The surface we are looking at belongs to a DUF3303 domain-containing protein from Halobacteria. It takes in a helix, a neighboring strand and the loop that connects them, and our 92-residue minibinder has to lie across all three. Every structure and binding effect here is computed, and nothing has been measured.

Here is the target: MLFLTYWKVNESMPVEDRNEIAMELTREQQFPPDGVELVRWDGTPDGWGIALMEADDFAAVNNALNMWRTAAGTSAFFEETKTAPAAPTEDIIAQQAAMLEDSPAE

And here is the starting binder: SDDDYVKLKQYDENTLSIDVNVDKKYFIFVFDIKKQKFNVMGKYFKVKKEDGKSKVIFKKNGNYIEVEVDKDGTVTVEVDGDKYEDSYEPPQ

The predicted pose of the binder on its target:
């Protein structure tokens, strides 16, 4: 099952501390954990980004995000995360078009 | 603070999210309603049952978070001694 996560880091945590956590989890091969496949993982200069994950359920995705939360200790690593089941946008559009379908040329 | 919260989200009849944002600690705990079990993994989490209630404890470097779910849908959260309570409606 595909899940899309929006994430925003907690900017109150110093960037050096966030970078140290990220290096620990990625270079120590802890992230992603078993049961989660990272299909796409993109960040922005403004401290937010997305993660697109294949997993059995929401709990598996949340366990992966909790690795980052537990590594932070006393301050939250994320200011916010939003995770939901995802589908290709073209499939959503096709379903909507089929519900509204008349002549395709009109 | 006024930014502190404990929030329950039910994603479906079986999946409860318990969002804890208290004292700059932000954690999300997932509870399987049908199995009455926490689905949480990691070395700082301990999952157990006490007195017929399901419990998860996070403990690291003096931080303590405890989440407890009763069969009647009562959810109790403790963060460093501070207690919060909420509820969801379990299936019949």
């Amino acid at each position: 099952m595909l899940f899309l996560t929006y994430w925003k880091v907690n900017e109150s945590m110093p960037v050096e501390d966030r970078n140290e956590i990220a290096m620990e989890l990625t270079r120590e091969q802890q992230f992603p954990p078993d049961g989660v496949e990272l299909v796409r993982w993109d960040g922005t200069p403004d401290g937010w980004g997305i993660a697109l994950m294949e997993a059995d359920d929401f709990a598996a995705v949340n366990n992966a995000l909790n690795m980052w939360r537990t590594a932070a200790g006393t301050s939250a690593f994320f200011e916010e995360t939003k995770t939901a089941p995802a589908a290709p946008t073209e499939d959503i559009i096709a379903q909507q078009a089929a519900m509204l379908e008349d002549s395709p040329a009109e | 603070s006024d930014d502190d919260y404990v929030k329950l989200k039910q994603y479906d009849e079986n999946t409860l999210s318990i969002d804890v944002n208290v004292d700059k600690k932000y954690f999300i705990f997932v509870f399987d309603i049908k199995k009455q079990k926490f689905n949480v993994m990691g070395k700082y989490f301990k999952v157990k049952k006490e007195d017929g209630k399901s419990k998860v404890i996070f403990k690291k470097n003096g931080n303590y978070i405890e989440v407890e779910v009763d069969k009647d849908g009562t959810v109790t959260v403790e963060v460093d001694g501070d207690k919060y309570e909420d509820s969801y409606e379990p299936p019949q």

The helix presents target F58, N62, N66, R69 and T70, among others, while the strand runs from E79 to T83. Changes are always made in the binder, and we compare each variant with the best design so far, which we call the reference.

## Variant 1: positions 27 and 39

We begin with F27M/N39D, and predicted binding is stronger. The starting design has no reliable placement on the target, but this variant does. In the binder's third strand, M27 rests against target N66 and R69, where a flexible methionine may fit better than a rigid ring. D39, in a loop, touches target A59, although it also sits near the like charge of target D57. We cannot divide the credit, and both changes go into the reference.

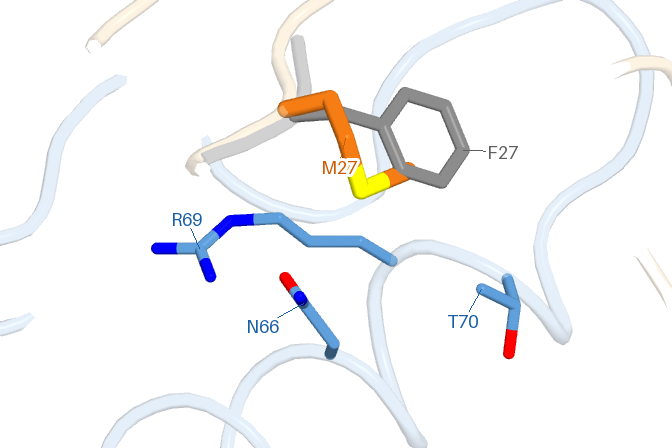
F27M beside target N66, R69 and T70, with the old side chain gray, the new one orange and target residues blue. These views use one predicted model apiece and draw its polar contacts as dashes; some don't hold up in repeat predictions, and the text doesn't count them.

## Variant 2: positions 15, 28, 45 and 63

With T15R/I28Y/F45Y/N63L, predicted affinity falls sharply. In the reference, binder T15 lies against target F58, I28 against target N62 and R69, and F45 against target T70. Binder N63 hydrogen-bonds to the backbone of target G73, which a leucine side chain cannot do. The larger residues may also crowd the helix, but the variant has no dependable pose to inspect.

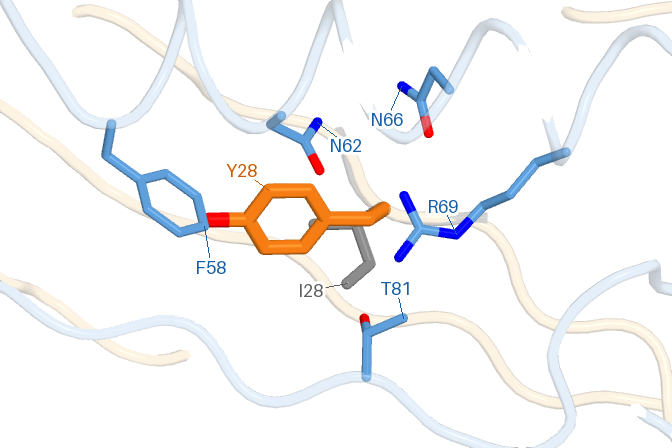
I28Y overlaid on the reference pose, with target F58, N62, N66, R69 and T81.

## Variant 3: positions 11, 17, 28 and 45

Y11V/S17L/I28W/F45H is predicted to bind much more weakly. Binder Y11 and S17 both touch target F58, and Y11 also hydrogen-bonds to the backbone of target T83. Valine gives up that reach, while leucine and tryptophan add bulk next to the helix and histidine puts a polar ring at 45. Any of these could explain why the model no longer settles on a pose.

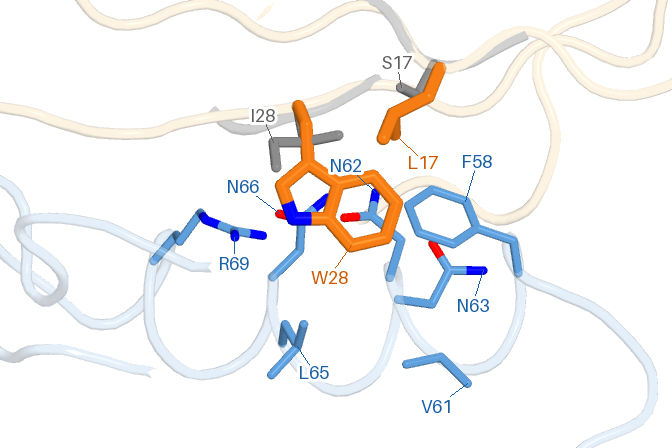
I28W and S17L overlaid on the reference pose, near target F58, N62, N66 and R69.

## Variant 4: positions 9 and 21

K9E/N21K comes out ahead in the prediction. Binder K9 had no lasting contact, whereas E9 just reaches the oppositely charged target K82. N21 only brushed target E79, and the longer K21 hydrogen-bonds to its backbone. Elsewhere, binder M27 picks up target T70, and binder K60 loses a bond to the backbone of target A72. Better charge matching along the target strand is a plausible explanation, and we keep both changes.

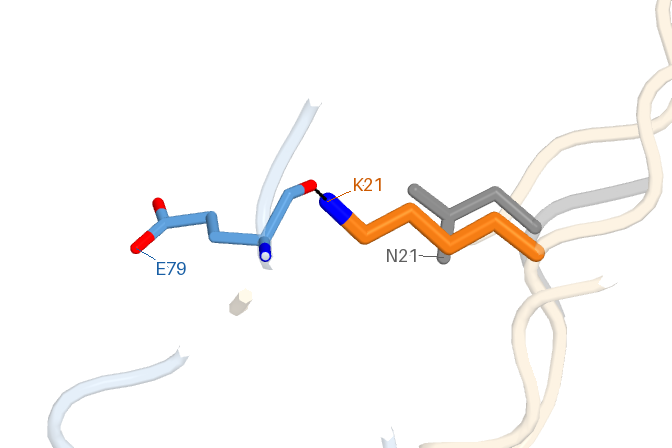
N21K next to target E79.

## Variant 5: positions 44 and 45

For Y44F/F45E, predicted binding is far weaker. In this binder loop, F44 sits against target T70 more fully than Y44 did. However, E45 abandons the contact F45 made with that threonine, and binder M27 comes away from target N66. A carboxylate is probably a poor replacement for a ring that can cover threonine's methyl group.

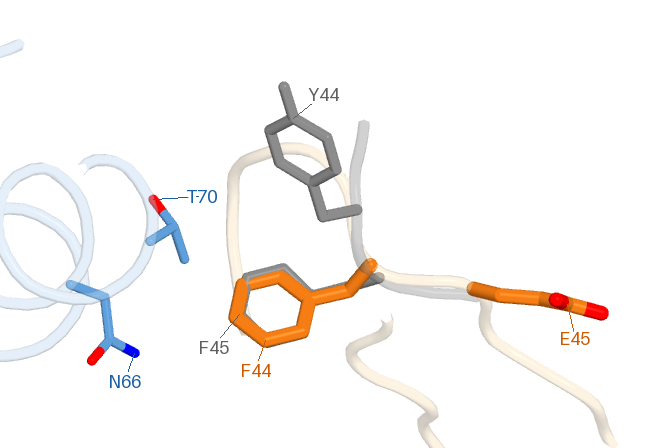
Y44F and F45E, shown with target N66 and T70.

## Variant 6: positions 9 and 39

Predicted affinity falls with E9I/D39T. I9 loses the light touch on target K82. In the reference, binder D39 contacts target A59 and hydrogen-bonds to target N63, whereas T39 has only a bond to that asparagine through its own backbone. The contacts of binder M27 with target N66 and of binder N63 with target G73 also go. Removing the like charge near target D57 apparently does not make up for these losses.

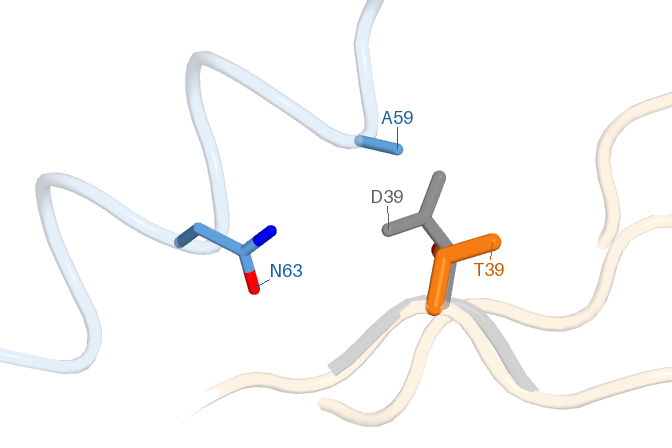
D39T with target A59 and N63.

## Variant 7: positions 28 and 30

I28N/V30Y lands far behind in the prediction. Both positions lie in the binder's third strand, facing the helix. I28 leans on target N62 and R69 while its backbone hydrogen-bonds to target N62 and N66, and V30 nestles among target F58, A59 and N62. No convincing pose remains. Asparagine may offer too little nonpolar surface, or tyrosine may be too large.

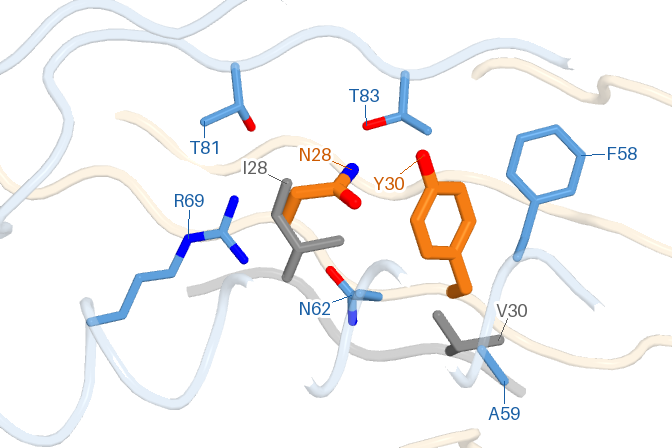
I28N and V30Y among target F58, A59, N62 and R69.

## Variant 8: positions 11, 17, 26 and 28

Y11M/S17V/Y26D/I28D brings a large drop in predicted affinity. Binder Y26 normally lies along target F78, E79 and E80 and hydrogen-bonds to target T81. Aspartate removes that broad ring and puts negative charge near the glutamates. With I28 also turned acidic, and both 11 and 17 altered beside target F58, we cannot pin the loss of a clear pose on one change.

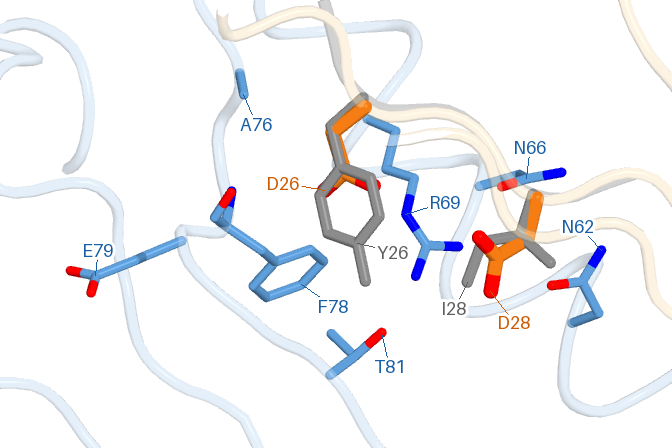
Y26D and I28D with target N62, N66, R69, F78, E79 and T81.

## Variant 9: positions 11 and 21

Next is Y11D/K21Q, which is predicted to bind far more weakly. Aspartate cannot match the ring of binder Y11 against target F58 and is probably too short to reach target T83. Glutamine removes the positive charge that K21 holds near target E79. Either loss could be why the binder finds no reliable placement.

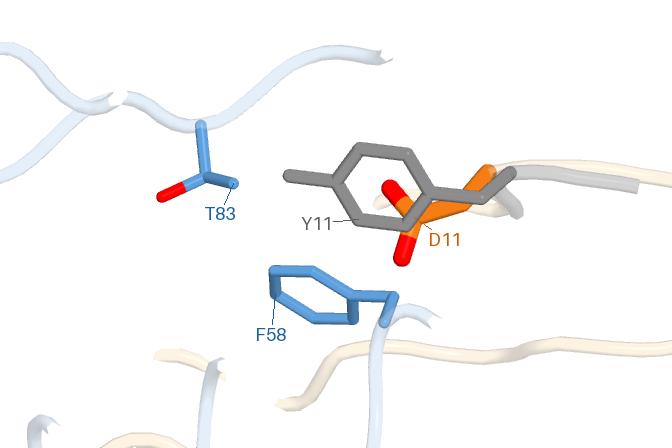
Y11D near target F58 and T83.

## Variant 10: positions 9, 27, 30 and 58

Under E9Q/M27I/V30L/F58I, predicted binding is much weaker. These look like mild substitutions, yet the pose becomes uncertain. Binder M27 spans target N66, R69 and T70, V30 fits against the start of the helix, and the binder's own F58 touches target T70. Their replacements are still hydrophobic, so shape may matter here, although Q9 also gives up the charge near target K82.

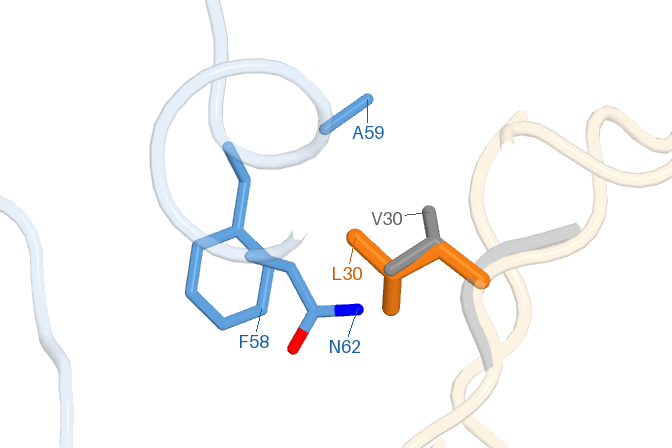
V30L beside target F58, A59 and N62.

## Variant 11: positions 19, 61 and 83

Predicted affinity rises with D19E/N61A/K83Y. Binder positions 19 and 83 have no persistent target contact before or after, and A61 drops the faint touch N61 had on target T74. Binder K60 regains its bond to the backbone of target A72, while binder Y11 loses its bond to target T83 and binder Y26 its bond to the side chain of target T81. The contacts do not really explain the gain. All three changes join the reference.

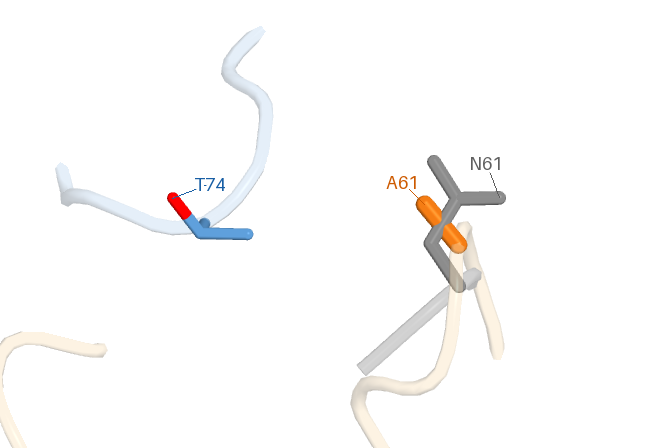
N61A with target T74.

## Variant 12: positions 23 and 37

D23K/K37E leaves predicted binding about the same. Neither position holds a contact with the target, with either charge, which may be why the reversals matter so little. Binder Y11 recovers its bond to target T83, and binder K60 lets go of target A72. We stay with the reference.

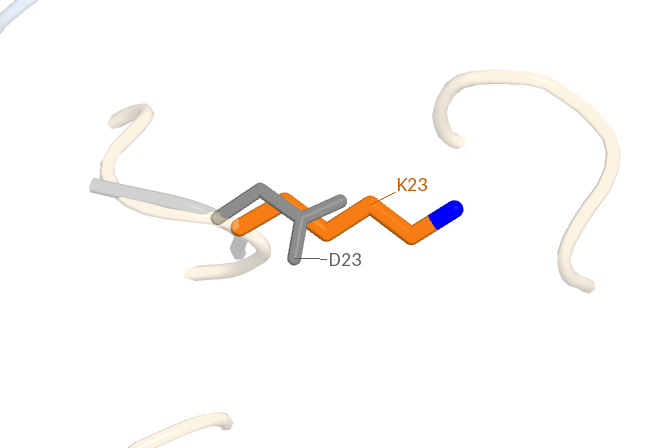
D23K, with no target residue close enough to be drawn.

## Variant 13: positions 25 and 26

K25L/Y26V falls well behind in the prediction. L25 loses a marginal contact with target A76. V26 touches that alanine instead, giving up the tyrosine's contacts with target F78 through T81. Binder K21, D39 and M41 also lose contacts, with target E79, N63 and P33 respectively, though binder Y44 and K60 settle against target T70. This suggests that the long aromatic side chain at 26 helps seat the whole binder.

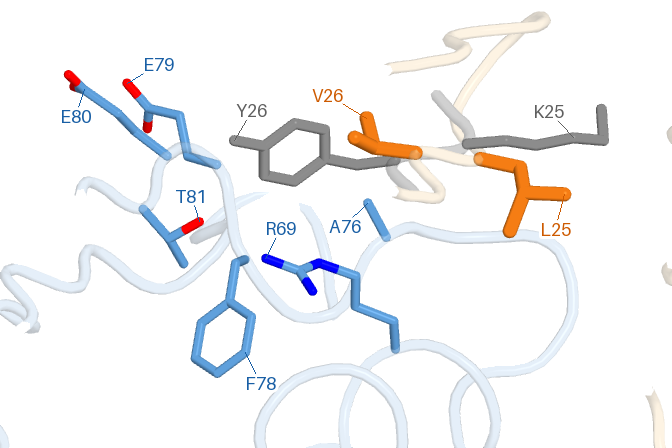
Y26V and K25L near target A76, F78, E79, E80 and T81.

## Variant 14: positions 44 and 45

The pair Y44I/F45Y is predicted to bind more weakly. I44 only grazes target T70, as Y44 did. Y45 merely skims target N66 and T70, where F45 was well seated on the threonine. Binder K60 gains a contact with target G73 but loses its bonds to the backbone of target A71 and A72. The added hydroxyl at 45 may keep the ring from sitting close.

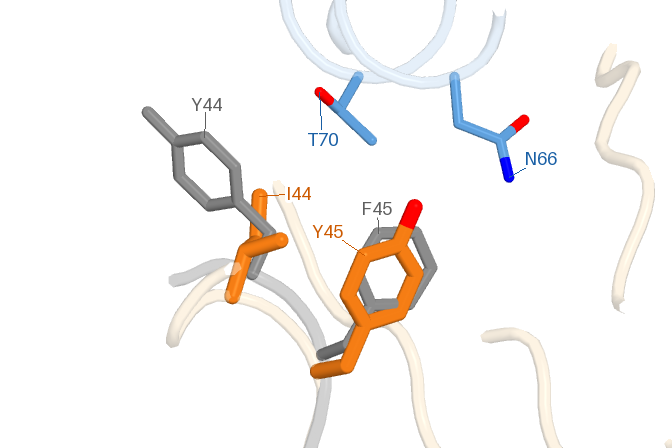
F45Y and Y44I with target N66 and T70.

## Variant 15: positions 25, 36, 44 and 48

With K25R/Q36K/Y44I/K48E, predicted binding is stronger. R25 brushes target A76 just as K25 did, and binder positions 36 and 48 stay out of steady contact. I44 now rests on target T70, although binder K60 loses its bond to target A72. Y44I also appeared in the previous variant, so it may help only with F45 beside it, but the other changes could contribute. All four carry forward.

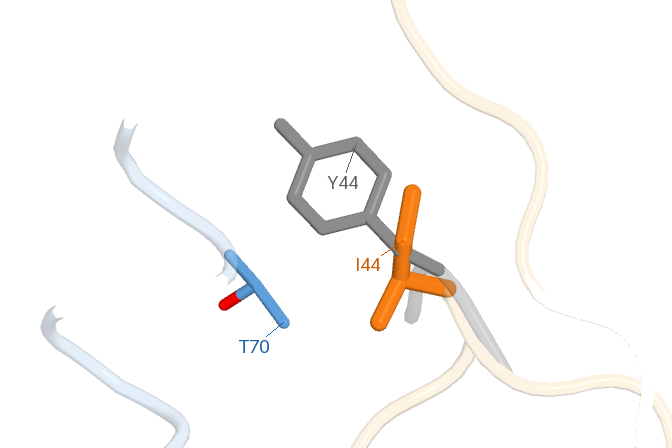
Y44I beside target T70.

## Variant 16: positions 21, 25, 29 and 60

Predicted affinity drops steeply for K21E/R25N/F29N/K60R. E21 puts a like charge where binder K21 contacts target E79. Binder K60 hydrogen-bonds to the backbone of target T70 and A71 at the end of the helix, a spot that may not suit arginine's broader tip. Binder R25 and F29 had only glancing contacts, with target A76 and N62. With no trustworthy pose left, these explanations remain guesses.

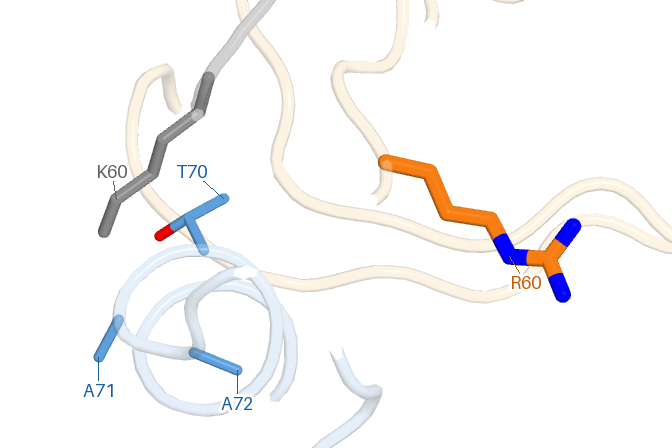
K60R overlaid on the reference pose, with target T70, A71 and A72.

## What this target wants

The best design overall is variant 15, which includes the changes from variants 1, 4 and 11. It is predicted to bind far more tightly than the start, with a confidently modelled interface.

Its sequence is: SDDDYVKLEQYDENTLSIEVKVDKRYMIFVFDIKKKKFDVMGKIFKVEKEDGKSKVIFKKAGNYIEVEVDKDGTVTVEVDGDYYEDSYEPPQ

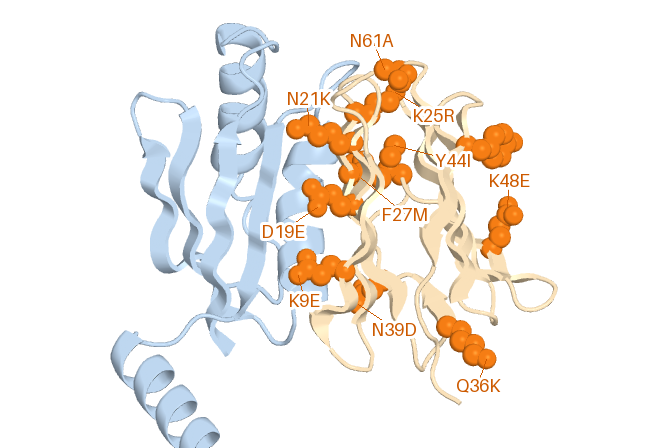
The whole final complex, with the target pale blue, the binder pale orange and side chains that differ from the start as orange spheres.

The predictions favor a binder whose third strand carries the interface. That means a broad aromatic Y26 along target F78 to T81, a flexible M27 over target R69 and T70, and compact, branched I28 and V30 against the helix. Around this strand, they favor binder Y11 on target F58, binder M41 against target P33, N63 and M67, and nonpolar cover for target T70 from binder I44, F45 and F58.

At the edges, the favored side chains are polar. Binder E9 forms a salt bridge with target K82 in the final model, and binder D39 hydrogen-bonds to target N63. Binder K21, K60 and N63 bond to the target backbone at E79, at T70 and A71, and at G73, respectively.

The predictions discourage extra bulk at binder positions 28 and 30, short side chains at 11 and 26, acids at 21, 26 and 28, and more polar replacements for F45. Because the changes always came in groups, these lessons are inferred from combinations, and whether any of these designs really binds remains unknown.